The site on this TfoX N-terminal domain-containing protein from Candidatus Komeilibacteria posed a problem of mixed chemistry. Its strands and loops put aromatic rings, exposed backbone and arginines close together, so an antibody Fv had to cover greasy surface without stranding polar groups. Every structure and binding outcome here was predicted by computation, not measured.

Target: MYDEGVDSFIRDEDLPHPTDDTSMLQPDRFKEEVADRLQCIAGIYCVRTFRHWGLYDRGHFIGIIAEGKLYLRTNAITRQRYVDLGMVPYHESDRTLRRFYQVPTHVVRDTRVLVEWTRDASAVRNTISQGPFV

Starting Fv: VH: QVQLVQSGAEVKKPGSSVKVSCKTSGGTSSSYHINWVRQAPGQGPEWMGRVFVDAGIANYAQKFQGRITITADKSTSTAYMELSSLTSEDTAIYYCARDHEEGFFPPLAYWGQGTLVTVSS VL: QSVLTQPPSASGTPGQRVTISCSGSSSDDDDNYLNWYQHLPGTAPKLLMSSNDSRLSGVPARFSGSKSGTSASLAISGLRSEDEADYYCASQDDFSGSAVFGGGTKLTVL

Predicted complex (target, then binder):
Amino acid sequence: MYDEGVDSFIRDEDLPHPTDDTSMLQPDRFKEEVADRLQCIAGIYCVRTFRHWGLYDRGHFIGIIAEGKLYLRTNAITRQRYVDLGMVPYHESDRTLRRFYQVPTHVVRDTRVLVEWTRDASAVRNTISQGPFV
Amino acid sequence: QVQLVQSGAEVKKPGSSVKVSCKTSGGTSSSYHINWVRQAPGQGPEWMGRVFVDAGIANYAQKFQGRITITADKSTSTAYMELSSLTSEDTAIYYCARDHEEGFFPPLAYWGQGTLVTVSS
Amino acid sequence: QSVLTQPPSASGTPGQRVTISCSGSSSDDDDNYLNWYQHLPGTAPKLLMSSNDSRLSGVPARFSGSKSGTSASLAISGLRSEDEADYYCASQDDFSGSAVFGGGTKLTVL
């Protein structure tokens, strides 16, 4: 067990700013490419967090855009195709959001397939532990 | 620093409607959800619904479907909750609350001061 | 729909450790996130803990959270008079944004 000091001395001016050449970097450009490919899904929108984006469909949180990668919501059933392709869940700090799995690059780049997977993510329901398969 | 300021207390008659406002200021994001939570005397808080302020897309708890409307005016950074067909059981403190600006887990991190709505004949 | 049960009251003396329980959260969710709120009458609720055990910035280290199955706890060590408040657990569904709250625990510091 390690003792850790919390220090809040980091200033905003020490962080990258949007006016730097970072506007040409992958996070914002990637988010716009994903949003463009998903235009045909009415009700899709993105909400920025500090460095990332939440993907929503009609008020429902269905995906994460972070560090040039897209993650979509899964349940125990839909997750298998991601795992079969070697995809991993989203990690932030020491926390894993196990219901959000990375979308393979070849799916992200194929608008028809991306739309299909995104609609599947919107339809995901949590696995019920009290159901017949528990 | 995100701040939420609500409209003042209201006294209403049964059968009428109430509309509570919630003005947001501060923070680094202009795109967010505003949630509405109420707490009746002697009870725990109860989530009512939320709205995405940019597009006005709202979703509601089933209990309030049909009598609640949650809206937003992005130009004034103000959200509204309207509850119709009021009964004495709707007497409560109504809070607006906003998600944390960091992370994807939507904890209700920022809260308004609350608006007491009293429904009496 | 889940019901979160908390004891209606808890008490301790300054310096003591107090634990507030919260039971009834779903065990079938690998994403069942439990939050803890502190509420002083006349003020807005304050989020203390998110995701079962993650303390928000500015919250003293003497506050800690844990969850095992359908049972969760908020522990306050080194109890101080300013800790006297109502404490609520909440289970949030990140898909819809909905939340279920416990009935609250009134903590008295003697």
């Amino acid at each position: 067990m390690y003792d850790e000091g919390v220090d809040s001395f980091i200033r905003d001016e020490d962080l990258p700013h949007p006016t730097d050449d970072t506007s040409m970097l992958q996070p914002d450009r990637f988010k716009e490419e994903v949003a463009d490919r998903l235009q045909c899904i009415a009700g899709i929108y993105c909400v920025r967090t500090f460095r990332h984006w939440g993907l929503y469909d009609r008020g429902h949180f269905i995906g994460i855009i972070a560090e040039g990668k897209l993650y979509l919501r899964t349940n125990a059933i839909t997750r298998q195709r991601y795992v079969d392709l070697g995809m991993v869940p989203y990690h932030e700090s020491d926390r894993t959001l196990r219901r959000f799995y990375q979308v393979p690059t070849h799916v992200v780049r194929d608008t028809r397939v991306l739309v299909e997977w995104t609609r599947d993510a919107s339809a995901v329901r949590n696995t019920i532990s009290q159901g017949p398969f528990v | 620093q995100v701040q939420l300021v609500q409209s003042g207390a209201e006294v209403k008659k049964p059968g009428s409607s109430v509309k509570v406002s919630c003005k947001t200021s501060g923070g680094t994001s202009s795109s967010y959800h505003i949630n509405w939570v109420r707490q009746a005397p002697g009870q725990g808080p109860e989530w009512m619904g939320r709205v995405f302020v940019d597009a006005g897309i709202a979703n509601y708890a089933q209990k309030f479907q049909g009598r609640i409307t949650i809206t937003a005016d992005k130009s004034t950074s103000t959200a509204y909750m309207e509850l119709s067909s009021l009964t004495s059981e709707d007497t409560a403190i109504y809070y607006c609350a906003r998600d944390h600006e960091e992370g994807f887990f939507p904890p209700l991190a920022y809260w308004g001061q609350g608006t007491l709505v009293t429904v009496s004949s | 729909q889940s019901v979160l049960t908390q004891p209606p009251s808890a008490s301790g003396t300054p310096g003591q450790r107090v634990t507030i329980s919260c039971s009834g959260s779903s065990s079938d969710d690998d994403d069942n996130y439990l939050n803890w709120y502190q509420h002083l009458p006349g003020t807005a609720p304050k989020l203390l803990m998110s995701s079962n055990d993650s303390r928000l910035s500015g919250v003293p280290a003497r506050f800690s959270g844990s969850k095992s199955g359908t049972s969760a706890s908020l522990a306050i060590s080194g109890l101080r008079s300013e800790d006297e408040a109502d404490y609520y657990c909440a289970s949030q569904d990140d898909f819809s944004g909905s939340a279920v709250f416990g009935g609250g625990t009134k903590l008295t510091v003697l």

Numbering runs sequentially along each chain, not by an antibody scheme, and residues without a VH or VL label belong to the target.

The first variant put methionine in place of VL Tyr33, a CDR-L1 residue with no lasting hold on the target. Prediction placed it level with the incumbent, the starting design. The methionine lay against Arg95 in a shifted pose, apparently to little benefit.

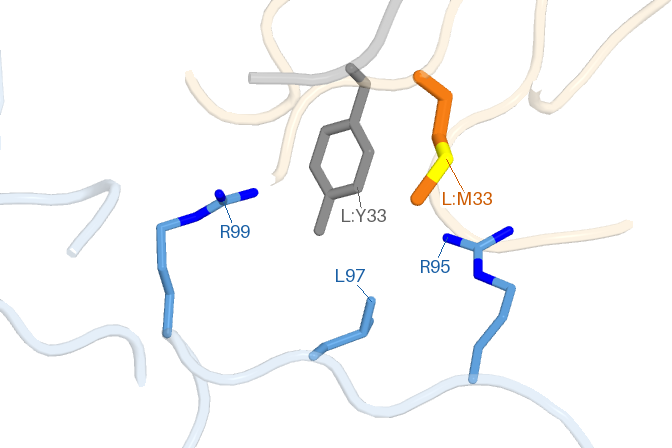
Methionine at VL 33 near Arg95, Leu97 and Arg99, with the old side chain gray, the new one orange and target residues blue. The close-ups each come from a single predicted structure, whose polar contacts are dashed; only those that persist from model to model count as bonds in the text.

Next came tyrosine in place of VH His33, in CDR-H1, which hydrogen-bonded to Tyr45 and rested against Tyr56. In silico, this should lower affinity sharply. No reliable pose emerged, so I could only infer that the larger ring did not fit or could not reproduce the imidazole's bond.

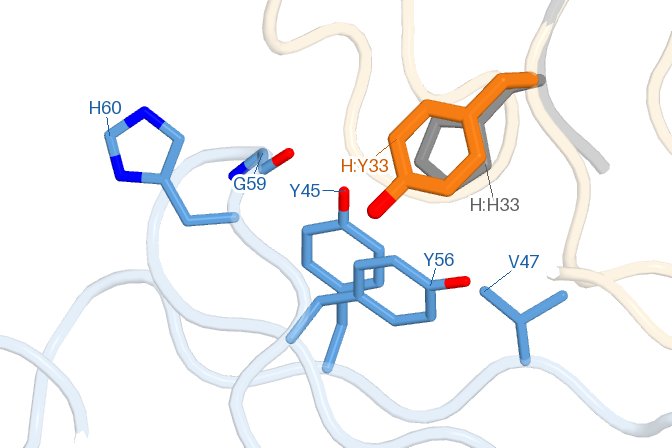
Tyrosine at VH 33, overlaid on the earlier pose, with Tyr45, Val47 and Tyr56.

Leucine in place of VH Phe52 altered a CDR-H2 contact with the strand residues Tyr45 and Val47. It likely made a looser binder, by prediction. Leucine reached both partners, but the pose moved, VH His33 lost its hydrogen bond and VH Phe104 left Trp53. The flat ring may have helped seat the neighboring loops.

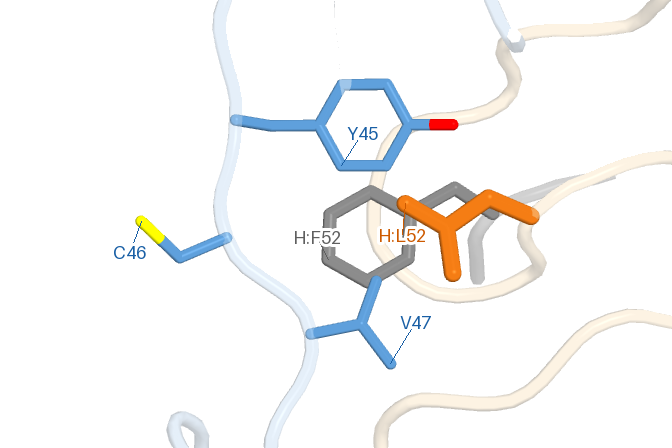
Leucine at VH 52 with Tyr45, Cys46 and Val47.

Asparagine was evaluated in place of VH Ser31, which only grazed Val47 and Arg48, and the computed call was favorable. Asparagine packed against both and hydrogen-bonded to the Arg48 backbone, while the adjusted pose brought VH Ile57 onto Gly43. The longer amide probably reached a strand edge that serine could not. This variant became the incumbent.

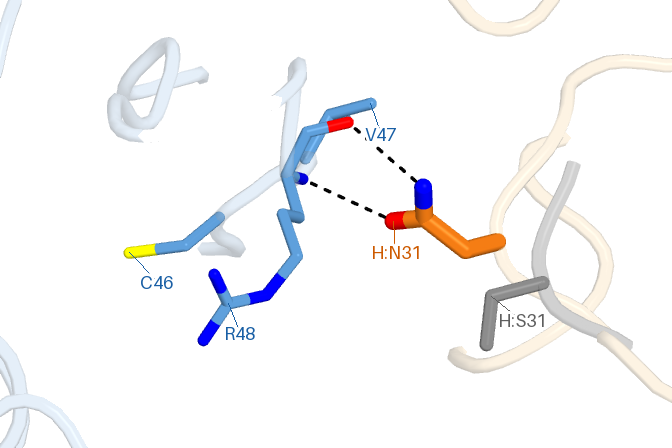
Asparagine at VH 31 with Cys46, Val47 and Arg48, the old binder overlaid on the new pose.

The next variant combined phenylalanine in place of VH His33, the partner of Tyr45 and Tyr56, threonine in place of VL Tyr33, now hydrogen-bonded to the target's Asp94, and serine in place of VL Gln92, which brushed Val134. Prediction put it far below the incumbent. Phenylalanine kept Tyr56 but could not hydrogen-bond to Tyr45, VL Thr33 merely skimmed Arg95, and VL Ser92 made no stable contact. I suspected the missing histidine, though the mutations were not separated.

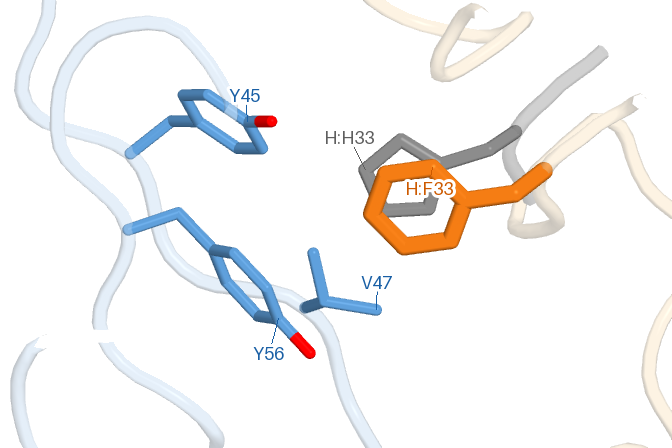
Phenylalanine at VH 33 with Tyr45, Val47 and Tyr56.

Leucines then went in place of VH Asn31 and VH His33, the hydrogen-bond partners of Arg48 and Tyr45, with isoleucine in place of VL Leu34, which lay on Phe133. In silico, the set should weaken binding greatly. VH Leu31 only skirted the strand, and the other new residues had no settled partners. Extra CDR-H2 packing in the shifted pose seemingly could not repay the lost polar bonds.

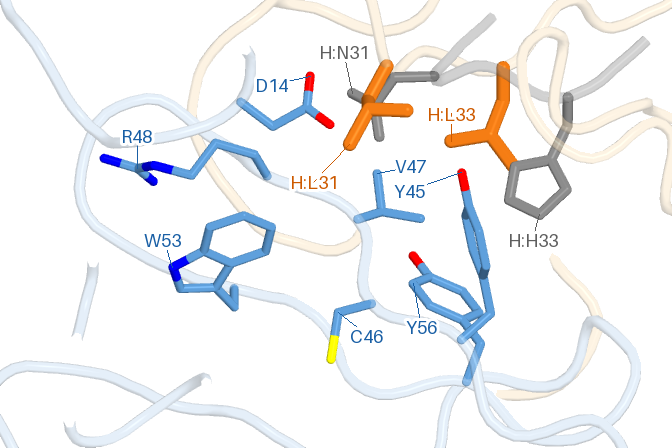
Leucines at VH 31 and 33 with Tyr45, Val47, Arg48 and Tyr56.

A light-chain variant carried tyrosine in place of VL Asp30, which grazed Arg95, valine in place of VL Leu56, which had no regular partner, and methionine in place of VL Asp94, which salt-bridged Arg73 and Arg99 and touched Thr96. The model suggested a tighter binder, and it became the incumbent. In the new pose VL Tyr30 made a backbone hydrogen bond to Thr96, VL Met94 just reached Phe61, and VL Val56 remained free. Exposed salt bridges can be worth little after desolvation, but the contacts neither explained the gain well nor singled out one mutation.

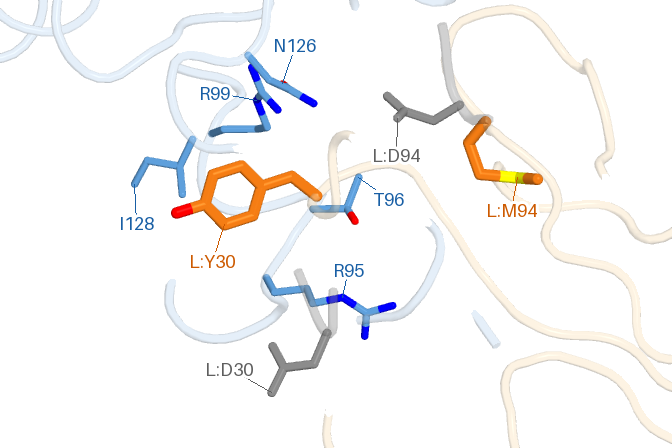
Tyrosine at VL 30 and methionine at VL 94 with Arg95, Thr96 and Arg99, the old binder overlaid on the new pose.

Tyrosine in place of VH Ile57 was evaluated with leucines in place of VH Phe105 and VL Phe95. The isoleucine had covered Gly43, Tyr45 and Arg58; VH Phe105 had lain on Thr96 and Leu97; VL Phe95 had packed on His60 and Arg73 and paired backbones with Phe61. The predicted effect was strongly unfavorable. VL Leu95 preserved its predecessor's contacts, but VH Tyr57 lost Arg58 and VH Leu105 disengaged. Poorer packing across several loops may have added up.

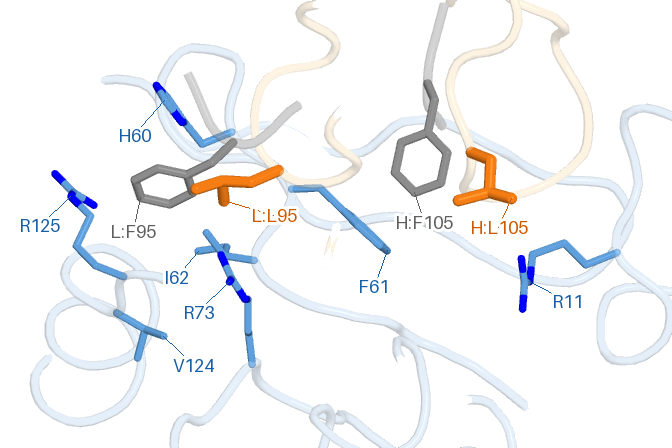
Leucines at VL 95 and VH 105 with His60, Phe61 and Arg73.

Another variant had glutamine in place of VH Arg50, which hydrogen-bonded to the Gly59 backbone, lysine in place of VH Ile57, on its Tyr45 patch, and valine in place of the unengaged VL Ser27. Its predicted binding fell far below the incumbent's. Glutamine lost the bond, plausibly for lack of reach, and valine stayed free. Lysine kept Tyr45 and bonded to the Ala42 backbone, but the pose moved and VH Phe104 left Ile64 and Tyr90. Either heavy-chain mutation could have been responsible.

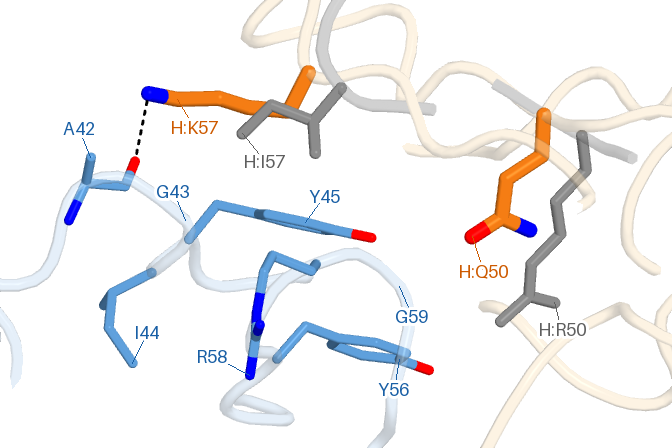
Lysine at VH 57 and glutamine at VH 50 with Ala42, Tyr45, Arg58 and Gly59.

Glutamate in place of VH Ala55, which brushed Tyr45, came with proline in place of VH Phe105, on Thr96 and Leu97, and lysine in place of the free VL Ser27. In silico, these should leave affinity about the same. Neither heavy-chain substitute held the target, and the lysine only grazed Phe133. Gains elsewhere, including a bond from VH Asn31 to the Cys46 backbone, may have offset the lost packing.

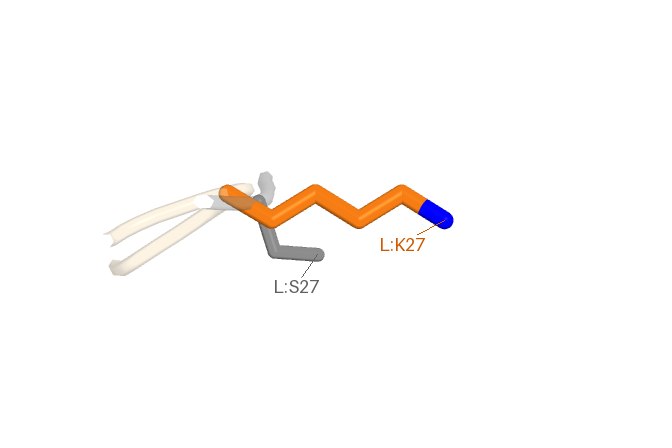
Lysine at VL 27, with the old binder overlaid on the new pose and no target residue close enough to draw.

Leucine in place of VH Ala55, beside Tyr45, was paired with tyrosine in place of VH Phe105, over Thr96 and Leu97, and alanine in place of VL Ser51, which had no steady partner. The modelled binder was likely neither tighter nor looser. Leucine packed on Tyr45 and VH Glu101 paired backbones with Phe50, while the tyrosine and alanine stayed unengaged. The VH Phe105 contact looked dispensable.

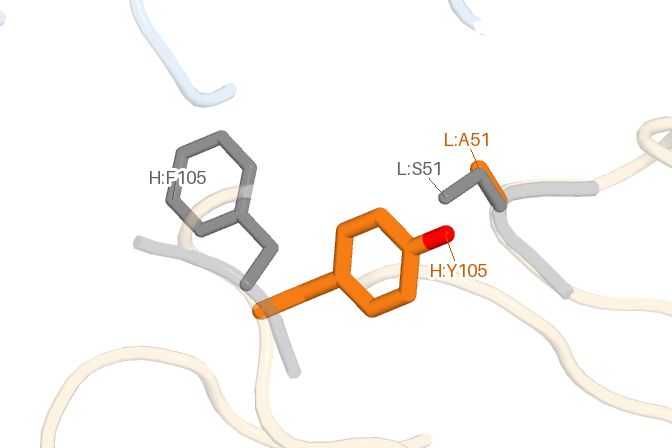
Tyrosine at VH 105 and alanine at VL 51, with the old binder overlaid on the new pose and no target residue within drawing range.

Tyrosine in place of VH Ile57, against Gly43, Tyr45 and Arg58, was then evaluated alone, and the computed call was unfavorable. It kept Gly43 and Tyr45 and added a bond to the Gly43 backbone, but again lost Arg58. A compact branched side chain apparently fitted better. The drop was smaller than with the two leucines, suggesting that at least one of them had added to that loss.

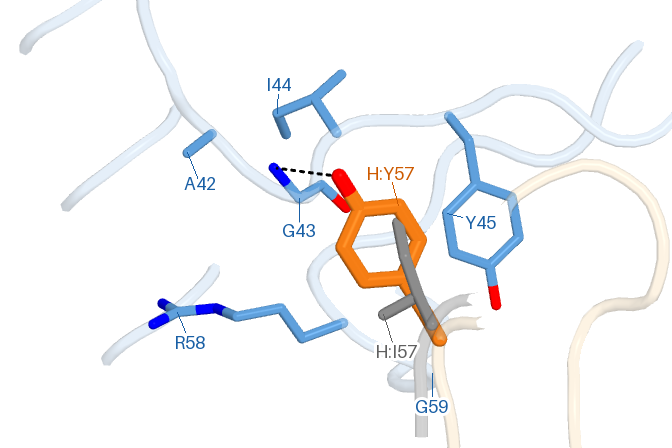
Tyrosine at VH 57 with Gly43, Tyr45 and Arg58.

Histidine in place of VH Phe52, on Tyr45 and Val47, accompanied aspartates in place of VL Tyr30, bonded to Thr96, and VL Met94, near Phe61. Prediction placed this variant below the incumbent. VL Asp30 salt-bridged Arg98 and VL Asp94 regained Arg73 and Arg99, but the histidine lost Val47 and VH Asn31 let go of Arg48. Restored charge pairs were evidently not enough, though the cost could have come from either chain.

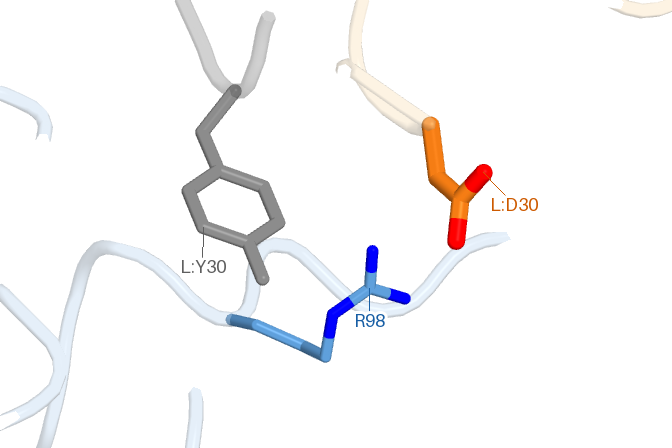
Aspartate at VL 30 with Arg98, the old binder overlaid on the new pose.

Tyrosine in place of VH Gly103 added bulk in CDR-H3 where glycine had just reached Thr49. In silico, it should not appreciably alter affinity. The ring found Arg11, but neighboring VH Phe104 came off Thr49, Gly54 and Phe61, which looked like an even trade.

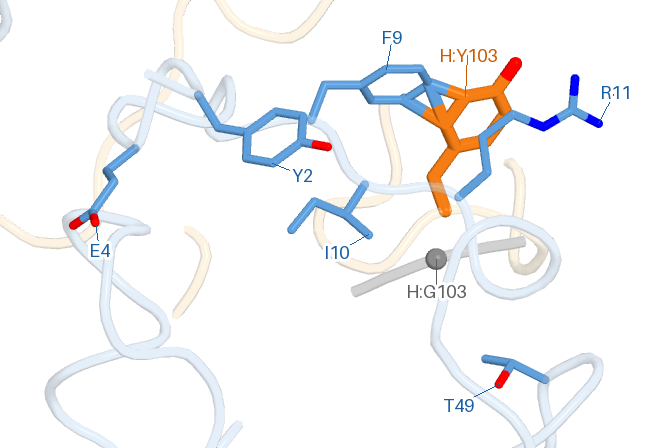
Tyrosine at VH 103 with Phe9, Ile10, Arg11 and Thr49.

Serine in place of VH Phe105, the partner of Thr96 and Leu97, came with alanine in place of the free VL Ser27 and glutamate in place of VL Asp29, which skimmed Arg95. Predicted binding was likely no tighter and no looser. Serine made a backbone hydrogen bond to Tyr56, alanine brushed Ser129 and Gly131, and glutamate found no partner. VL Tyr33 picked up the target's Asp94 and Thr96, perhaps compensating for the missing ring.

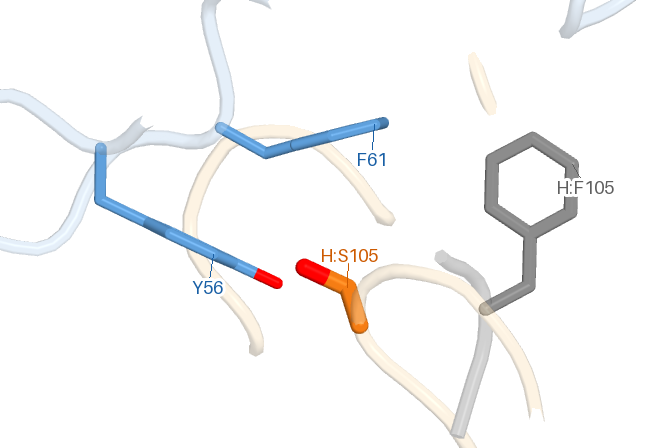
Serine at VH 105 with Tyr56 and Phe61, the old binder overlaid on the new pose.

Serine was evaluated in place of VL Asp28, which lightly touched Asn126, and the computed call was neutral. The serine held nothing, and VL Tyr33 again engaged the target's Asp94 and Thr96 as the pose shifted. This peripheral charge seemed to matter little.

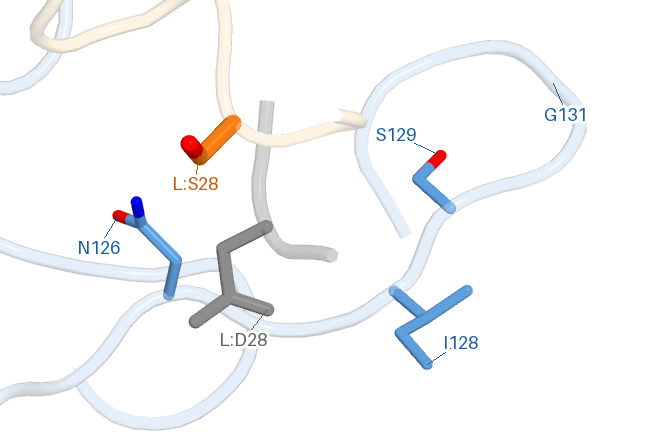
Serine at VL 28 with Asn126, Ile128, Ser129 and Gly131.

The best design therefore carried VH Asn31 with VL Tyr30, Val56 and Met94. It was predicted to bind far better than the start, with a confidently modelled interface.

Final Fv: VH: QVQLVQSGAEVKKPGSSVKVSCKTSGGTSSNYHINWVRQAPGQGPEWMGRVFVDAGIANYAQKFQGRITITADKSTSTAYMELSSLTSEDTAIYYCARDHEEGFFPPLAYWGQGTLVTVSS VL: QSVLTQPPSASGTPGQRVTISCSGSSSDDYDNYLNWYQHLPGTAPKLLMSSNDSRVSGVPARFSGSKSGTSASLAISGLRSEDEADYYCASQDMFSGSAVFGGGTKLTVL

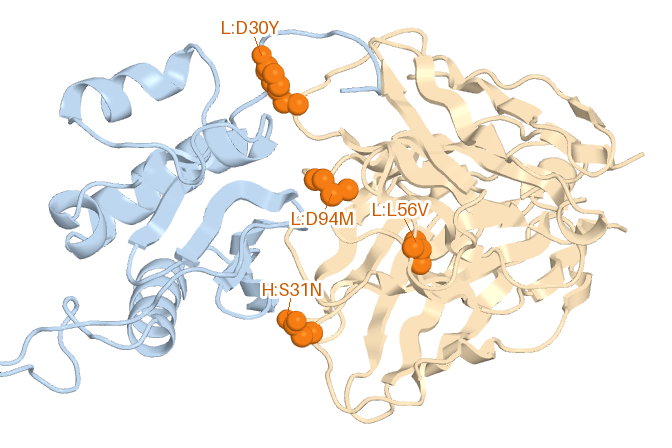
The final complex, with the target pale blue, the binder pale orange and the mutated side chains as orange spheres.

The predictions favored a close heavy-chain fit to the stretch from Gly43 to Arg48 and the nearby Tyr56 to Gly59. That meant an amide at VH 31 for the Arg48 backbone, histidine at VH 33 for Tyr45, phenylalanine at VH 52 over Tyr45 and Val47, and isoleucine at VH 57. Arginine at VH 50, bonded to Gly59, looked worth keeping, though it was never changed alone.

VH Phe104 lay among Thr49, His52, Gly54, Phe61, Ile64 and Tyr90, but was never mutated. On the light chain, VL Phe95 paired backbones with Phe61 and VL Asp31 salt-bridged Arg73 and Arg99; neither was tested in isolation. The predictions preferred uncharged residues at VL 30 and 94 as part of a set, and tolerated variety at VH 55, VH 105 and VL 27. They argued against replacing VH His33, giving up the phenyl ring at VH 52, enlarging VH 57 to tyrosine, or assuming that an acid aimed at every arginine would help.